Student: Which surface of the target, the ParE toxin of a Bacteroidota parDE toxin-antitoxin system, does this antibody Fv cover?

Target: MEEESSYVVDITPEGETYYYDLLKYLYSTHSEESADRKSDEILDMALSLDKMPNRGSDEDKLAFLGVGHKYLLYEVTTRKTIKIIYFIDNSAKMVYVTDFFPTEMDDSRIEERNQ

Starting binder: VH: QVQLQESGPGLVKPSETLSLTCTVSGGSLTSGRYSWGWIRQPPGKGLEWIGSILNGKLTTYNPSLKSRVTISVDTSKNQFSLKMNSMTAADTAVYYCARLELLFPDKPGERSNAYVDYWGQGTLVTVSS VL: QSALTQPPSVSGAPGQRVAISCTGSSANGGPLGPVHWYQQLPRTAPKLLIYGNDKRASGVPDRFSGSQSGTSASLVITGLQPEDEADYFCQSLDSSLRAYVFGTGTKVTVL

The predicted pose of the binder on its target:
């Protein structure tokens, strides 16, 4: 199928720092073994955007940028989720992950972090 | 103890593509909280981060270079590689592969970042006709 | 293209103290993130000296110390030795450039 072609998935430098902040959170609130497993699952979910990246939800807080940001949700626990925020460059077949945003934070922080 | 060793051609013609490989021994590309990256130093000048690959999974590039740089991994050989297109004389430099380790800051409000805890020996790449 | 400015050179006699500044060009008042320092001896690869502003890497003598205050960081070498003659680079993450950046470099000369 034509839509099964691969994209290259990159993380922006700022996205990388937000991933590090997420690691700090996971290690402070979970056992080392659980934090290791969850961090691997989060990165694997981001990598899965190499296929069918349009499946994510639109990130309405970033619509004003006109870039078309999307997100996937990762469940850390039943009450806590992480938005993996990204955008697609279809002409280059690239996906750029820009944030790993804990949804328990104030939504206004999404705009601040992703400009 | 981790060791990194660069390999690749020392001479590249203008407009051609540089290909370098870093072989890692004493550690795994997918272990821990590491990024694996490339840093260059033009002769007599400072250091420039080119890009890295987080935990062997997600690539990050210096925005000034990203249009012509690709970093890839071969986990079966425990190697990661740099391709840089459209080389010019300004790209003549010593190229280092590196392991970057995550630092969690101690002070409130400080952002996490990474530092290089292991450097390769470096390989000189000259861009010349 | 560096956002971290260092003096191009400093010098001192054996036993003296030298200090190397590393100054960020923070445009929006954000604090400088953690700063790391590397020593590059002649014709060798850099090596980690200080990380997280003030933590010494394994095997680094305690005459090397680091500190950070706002938009500036400092590396201090006390009891200067001939083997300290090298280039020194600071490094951090620059949010405005969206890149890991190294300072402009400082050559330490031992007189």
């Amino acid at each position: 199928m034509e839509e099964e072609s691969s994209y290259v998935v990159d993380i922006t430098p700022e996205g990388e720092t937000y991933y590090y902040d997420l690691l700090k959170y996971l290690y402070s609130t979970h056992s080392e073994e659980s934090a290791d497993r969850k961090s691997d699952e989060i990165l694997d979910m981001a990598l899965s955007l190499d296929k069918m990246p349009n499946r994510g939800s639109d990130e309405d807080k970033l619509a004003f940028l006109g870039v078309g940001h999307k997100y996937l949700l990762y469940e850390v626990t039943t009450r806590k989720t992480i938005k993996i925020i990204y955008f697609i460059d279809n002409s280059a077949k690239m996906v750029y992950v820009t944030d790993f945003f804990p949804t328990e934070m104030d939504d206004s922080r999404i705009e601040e972090r992703n400009q | 103890q981790v060791q990194l060793q660069e390999s690749g051609p020392g001479l590249v013609k203008p407009s051609e593509t540089l290909s370098l490989t870093c072989t890692v021994s004493g550690g795994s590309l997918t272990s821990g909280r590491y990024s694996w990256g490339w840093i260059r130093q033009p002769p007599g000048k400072g250091l420039e981060w080119i890009g890295s690959i987080l935990n062997g999974k997600l690539t990050t590039y210096n925005p000034s270079l990203k249009s012509r740089v690709t970093i890839s991994v071969d986990t079966s050989k425990n190697q990661f590689s740099l391709k840089m297109n459209s080389m010019t004389a300004a790209d003549t430099a010593v190229y280092y592969c590196a392991r970057l380790e995550l630092l969690f800051p101690d002070k409130p409000g400080e952002r996490s970042n990474a530092y290089v805890d292991y450097w390769g020996q470096g390989t000189l790449v000259t861009v010349s006709s | 293209q560096s956002a971290l400015t260092q003096p191009p050179s400093v010098s001192g006699a054996p036993g003296q103290r030298v200090a190397i500044s590393c100054t960020g060009s923070s445009a929006n008042g954000g604090p400088l993130g953690p700063v790391h320092w590397y020593q590059q001896l002649p014709r060798t690869a850099p090596k980690l000296l200080i990380y997280g502003n003030d933590k010494r890497a394994s095997g680094v003598p305690d005459r090397f110390s680091g500190s950070q205050s706002g938009t500036s960081a400092s590396l201090v070498i006390t009891g200067l030795q001939p083997e300290d003659e090298a280039d020194y680079f600071c490094q951090s993450l620059d949010s405005s450039l969206r890149a890991y950046v190294f300072g402009t470099g400082t050559k330490v000369t031992v007189l």

Tutor: Mainly a helical face bearing Y19, Y20, L23 and Y27, flanked by acidic D36, D40 and D44, plus the strand at I11. Numbering is sequential along each chain, and binder residues are marked VH or VL. All structures and binding outcomes here are computed, not measured. Each trial alters the template, the best design so far.

Student: Would binding be better or worse after VH L102G?

Tutor: Far worse, by prediction. The leucine rests against target Y20 and L23, and with glycine no reliable pose emerges. This hydrophobic patch probably needs covering.

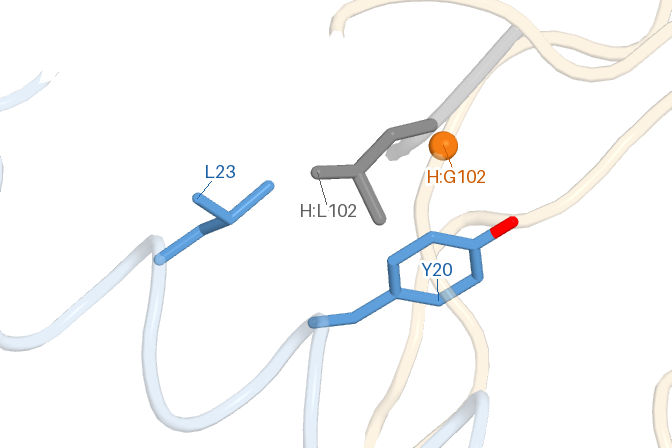
VH L102G laid onto the earlier pose near target Y20 and L23, with the old side chain gray, the new orange and target residues blue. The close-ups each come from a single predicted structure, whose polar contacts are dashed; the text counts only contacts that most of the models share.

Student: How does VH N55S with VL Y100G compare with the template?

Tutor: It is predicted to match it closely. VH 55 trades a hydrogen bond to target D40 and packing on L43 for glancing contacts, VL 100 stops brushing E16 and Y20, and the pose shifts. Neither original side chain seems essential.

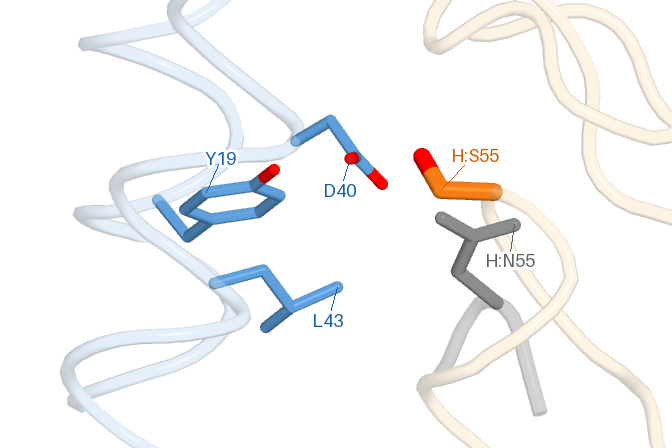
VH N55S with target Y19, D40 and L43.

Student: What would you anticipate from VH L54G?

Tutor: Essentially no change in predicted binding. Packing on target Y19 and Y20 disappears, but the binder resettles and VH R33 gains a backbone hydrogen bond to Y27, which may compensate.

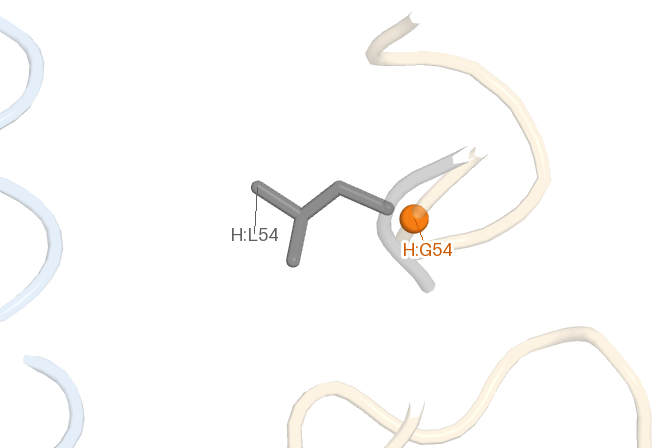
VH L54G, with the old binder laid onto the new pose.

Student: Characterise the outcome of VH K57F with VL Y100R.

Tutor: Severely impaired binding is predicted, with no dependable pose. VH K57 forms salt bridges with target D40 and D44, which phenylalanine cannot do. That is a plausible cause, though the arginine placed near Y20 could also be responsible.

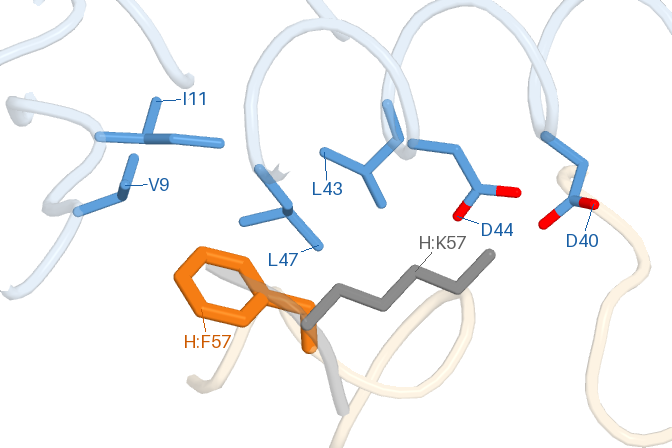
VH K57F with target D40, L43, D44 and L47.

Student: Better or worse after VH S52Y and VH Y61I?

Tutor: Neither, it should be similar. The new tyrosine only grazes target E16 and Y20, while position 61 loses its packing on D10. The template stays.

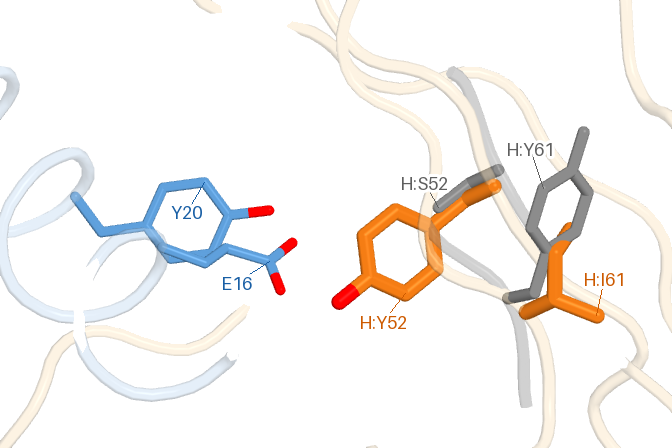
VH S52Y and Y61I near target E16 and Y20, with the old binder laid onto the new pose.

Student: How does VL S95G compare?

Tutor: It is predicted to outperform the template, and replaces it. This CDR-L3 serine only skims target E14, and glycine makes no lasting contact. VH R33 gains a backbone hydrogen bond to Y27, so the benefit may be indirect.

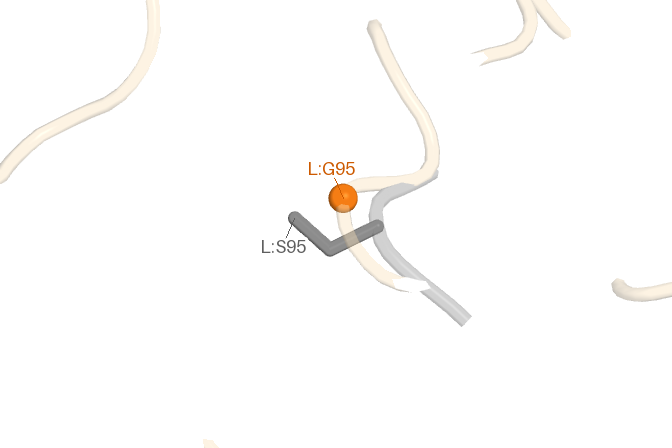
VL S95G, with the old binder laid onto the new pose.

Student: What do you expect from VH G32M with VH N55M?

Tutor: A steep predicted decline. The methionines pack on target Y27 and L43, but the pose moves. The backbone hydrogen bonds from VH G32 and R33 to Y27 vanish, as does the bond from VH S31 to D36. Added bulk may displace CDR-H1, though either substitution could contribute.

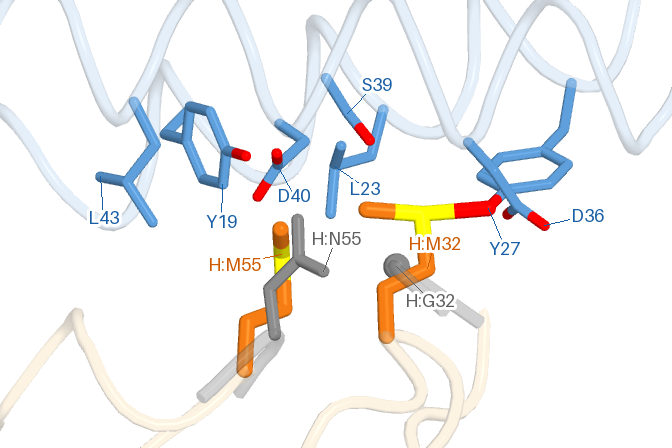
VH G32M and N55M with target Y27, D36 and L43.

Student: Characterise VH S31R with VH L58R.

Tutor: Impaired binding, in the model. VH R31 swaps a hydrogen bond to target D36 for salt bridges with E32 and D36. VH R58 leaves Y19 for I11 and a salt bridge with E16. The contacts look attractive and don't explain the decline, though burying charges can be costly.

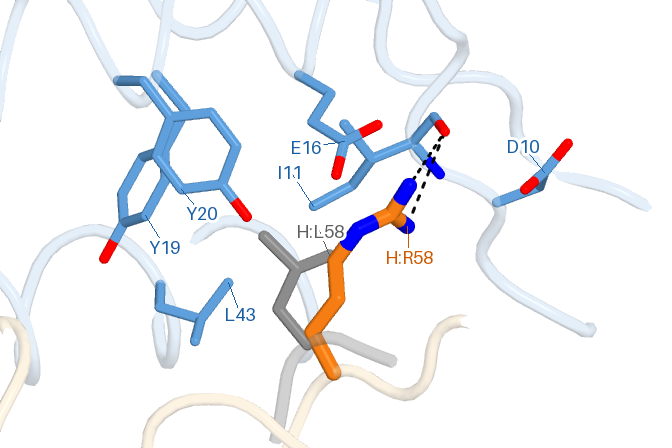
VH L58R with target I11, E16 and Y19.

Student: Better or worse after VH F104Q and VH S112L?

Tutor: Much worse, apparently: the prediction finds no convincing pose. VH F104 lies on target L23 and K24, and VH S112 against Y20. Glutamine may cover that surface poorly, or leucine may crowd Y20.

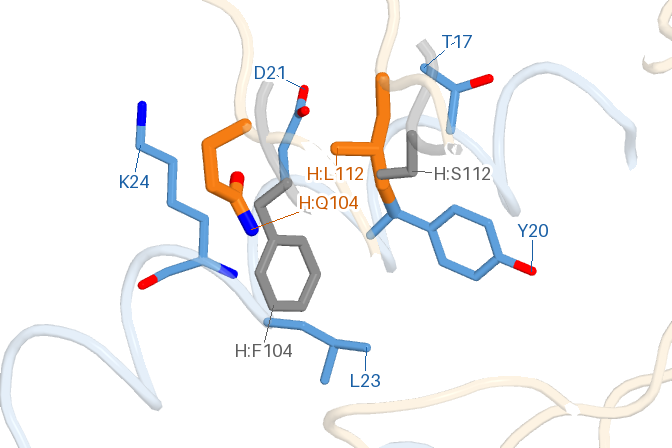
VH F104Q and S112L with target Y20, L23 and K24.

Student: How does VH G32I with VH F104W compare?

Tutor: Predicted affinity is about level. Tryptophan keeps target L23 and K24, adds Y27 and hydrogen-bonds to the backbone of Y20. Isoleucine packs on L23 and D36, but the pose shifts and CDR-H1 loses its hydrogen bonds to Y27 and D36. Gains and losses may cancel.

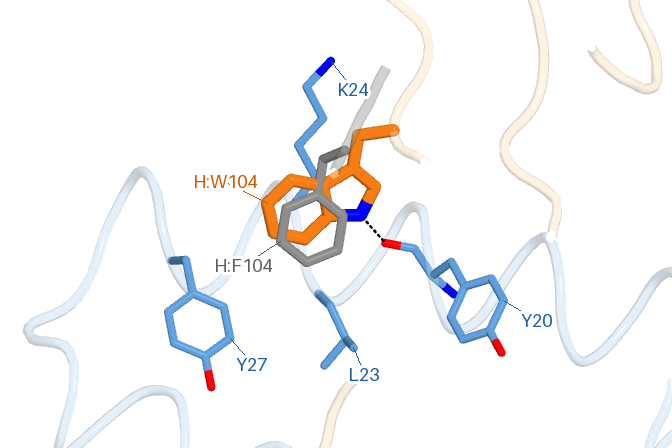
VH F104W with target Y20, L23, K24 and Y27.

Student: What would you anticipate from VH T30I with VH R33L?

Tutor: A predicted improvement, so both carry forward. VH I30 packs on target D40, where threonine had no steady contact. VH L33 gives up arginine's salt bridge with E32 and backbone bond to Y27, but packs on both residues. Nonpolar packing seems to suit this edge, although the credit cannot be divided.

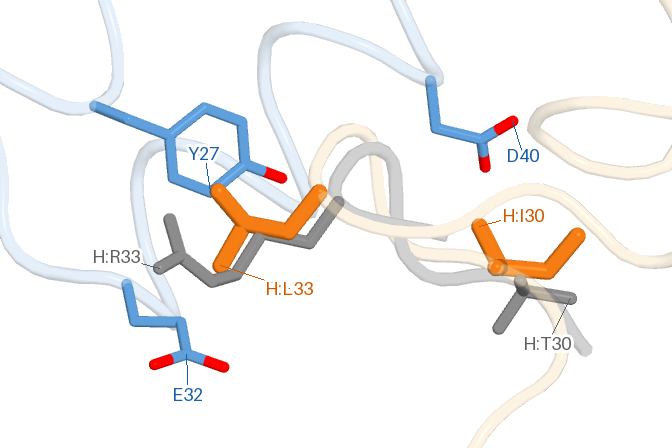
VH T30I and R33L with target Y27, E32 and D40.

Student: Characterise VH I30M with VH G32R.

Tutor: Modelled binding is greatly impaired. Arginine pairs with target D36 and D40, yet the backbone bond to Y27 goes, and methionine loses the D40 contact. As the pose shifts, VH S31 and L33 also lose their partners. The salt bridges apparently cannot repay that disruption.

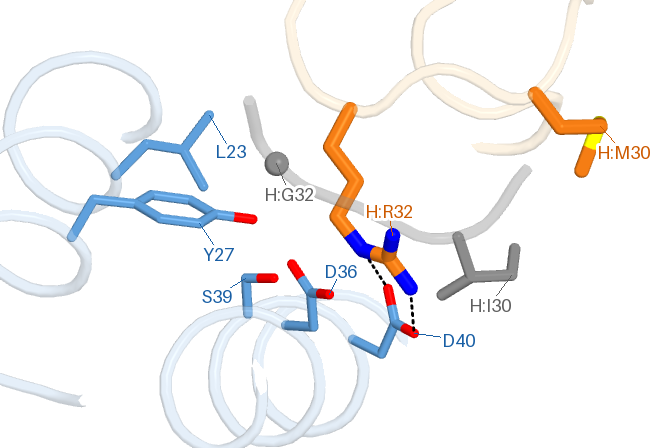
VH I30M and G32R with target Y27, D36 and D40.

Student: Better or worse after VH S112T and VH N113E?

Tutor: Better, by prediction, and this becomes the template. Threonine packs on target Y20 as serine did, and position 113 has no steady contact before or after. The contacts leave the gain unexplained.

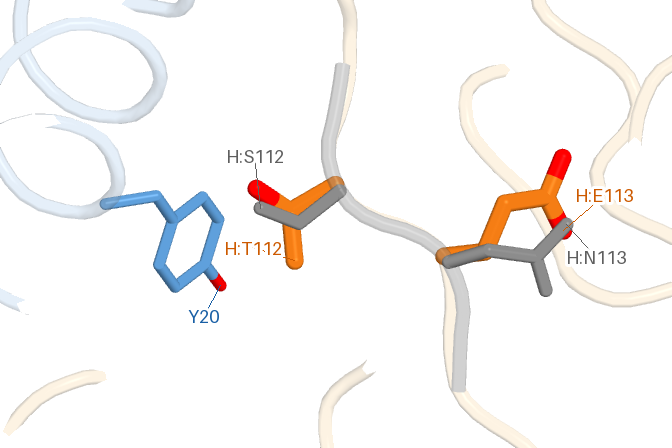
VH S112T and N113E with target Y20.

Student: How does VH G32V compare?

Tutor: It is predicted to fall far short. Valine packs on target L23, Y27 and S39, but the backbone bond to Y27 is lost, along with contacts from VH I30, S31 and L33. This lone substitution suggests glycine lets the loop sit close. Every replacement loses the Y27 and D36 bonds, and only the one accompanied by VH F104W holds level.

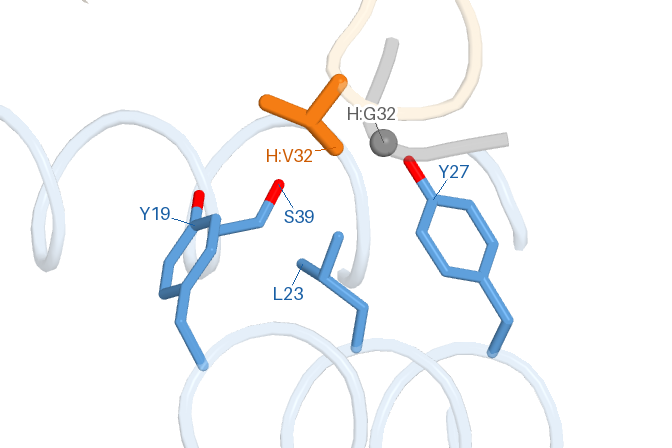
VH G32V with target L23, Y27 and S39.

Student: What do you expect from VH L58H with VL R98V?

Tutor: A decline in predicted binding. Histidine keeps target I11, reaches L43 and hydrogen-bonds to E16, but leaves Y19. Valine hardly reaches P13, on which the arginine packed. Both polar replacements of VH L58 lose Y19, which may matter, though neither comes alone.

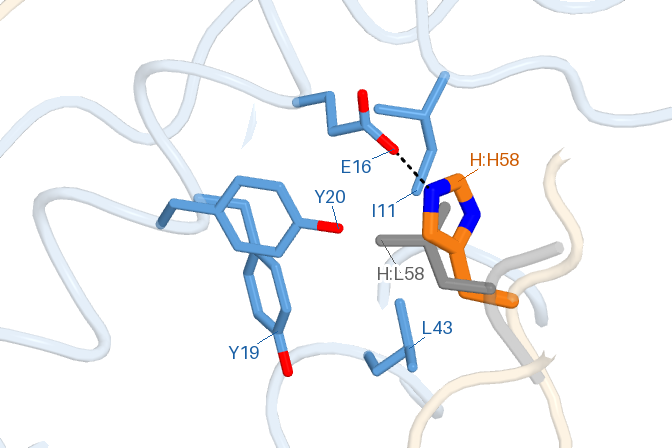
VH L58H with target I11, E16, Y19 and L43.

Student: Characterise VH S35Q with VH P105A.

Tutor: Improved binding is predicted, and both are kept. Glutamine hydrogen-bonds to target Y20, where the template's serine has no steady contact. Alanine preserves proline's backbone bond to K24, and VH D106 gains a salt bridge with that lysine. Longer reach and a freer CDR-H3 may outweigh the contacts lost from VH L54 to Y20 and VH G109 to D21.

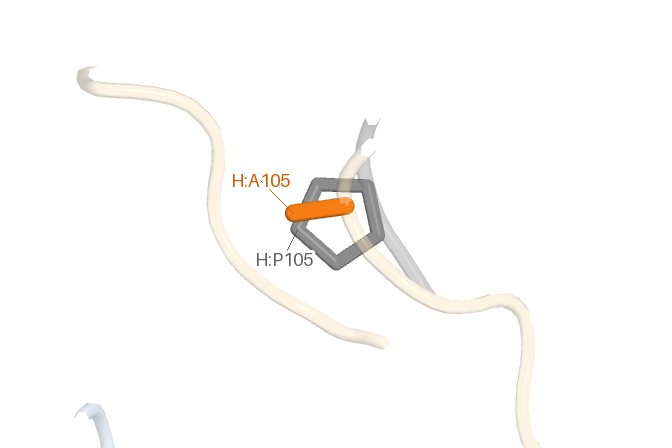
Close-up of VH P105A.

Student: Better or worse after VH D106E?

Tutor: Neither, it should be similar. The longer glutamate only brushes target K24 instead of forming the salt bridge, so that bridge probably contributes little. Aspartate stays.

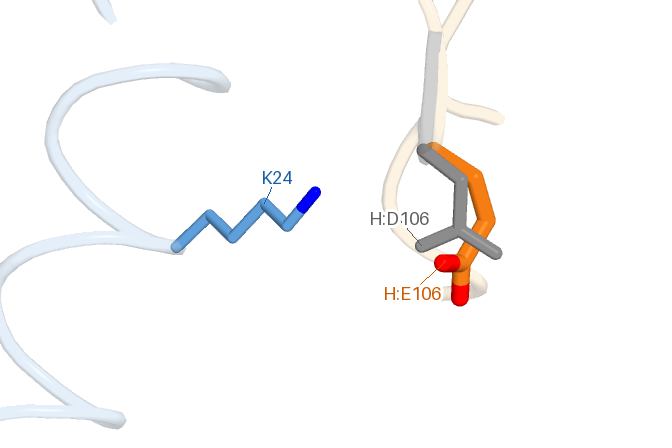
VH D106E with target K24.

Student: Which design is best overall, and what does this target want?

Tutor: The one carrying VL S95G and VH T30I, R33L, S35Q, P105A, S112T and N113E, predicted to bind far better than the start.

Final binder: VH: QVQLQESGPGLVKPSETLSLTCTVSGGSLISGLYQWGWIRQPPGKGLEWIGSILNGKLTTYNPSLKSRVTISVDTSKNQFSLKMNSMTAADTAVYYCARLELLFADKPGERTEAYVDYWGQGTLVTVSS VL: QSALTQPPSVSGAPGQRVAISCTGSSANGGPLGPVHWYQQLPRTAPKLLIYGNDKRASGVPDRFSGSQSGTSASLVITGLQPEDEADYFCQSLDGSLRAYVFGTGTKVTVL

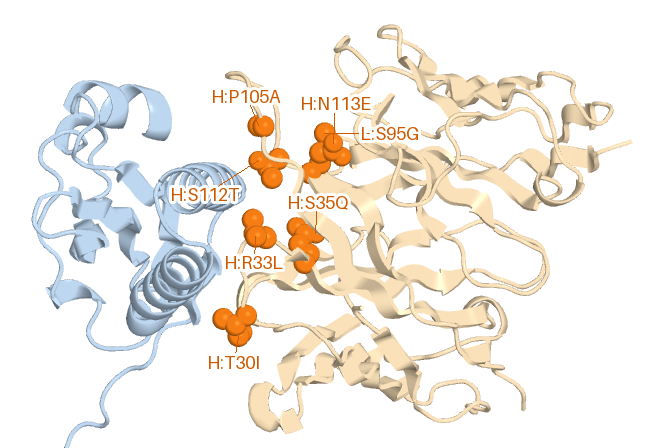
The final complex, with the target pale blue, the binder pale orange and side chains that differ from the start as orange spheres.

The predictions favor hydrophobic cover for target Y20, L23 and K24, from VH L102 and an aromatic at VH 104. Around Y20, they also favor a small side chain at VH 112 and a hydrogen-bonding glutamine at VH 35. In CDR-H1, they favor glycine at VH 32 against Y27 and serine at VH 31 for D36, flanked by nonpolar I30 and L33. In CDR-H2, they favor lysine at VH 57 facing D40 and D44, and leucine at VH 58 on Y19. Glycine is preferred at VL 95. Many of these preferences rest on paired substitutions, so they are tentative.

The models argue against stripping VH 102, crowding VH 32, or adding arginines simply because the nearby surface is acidic.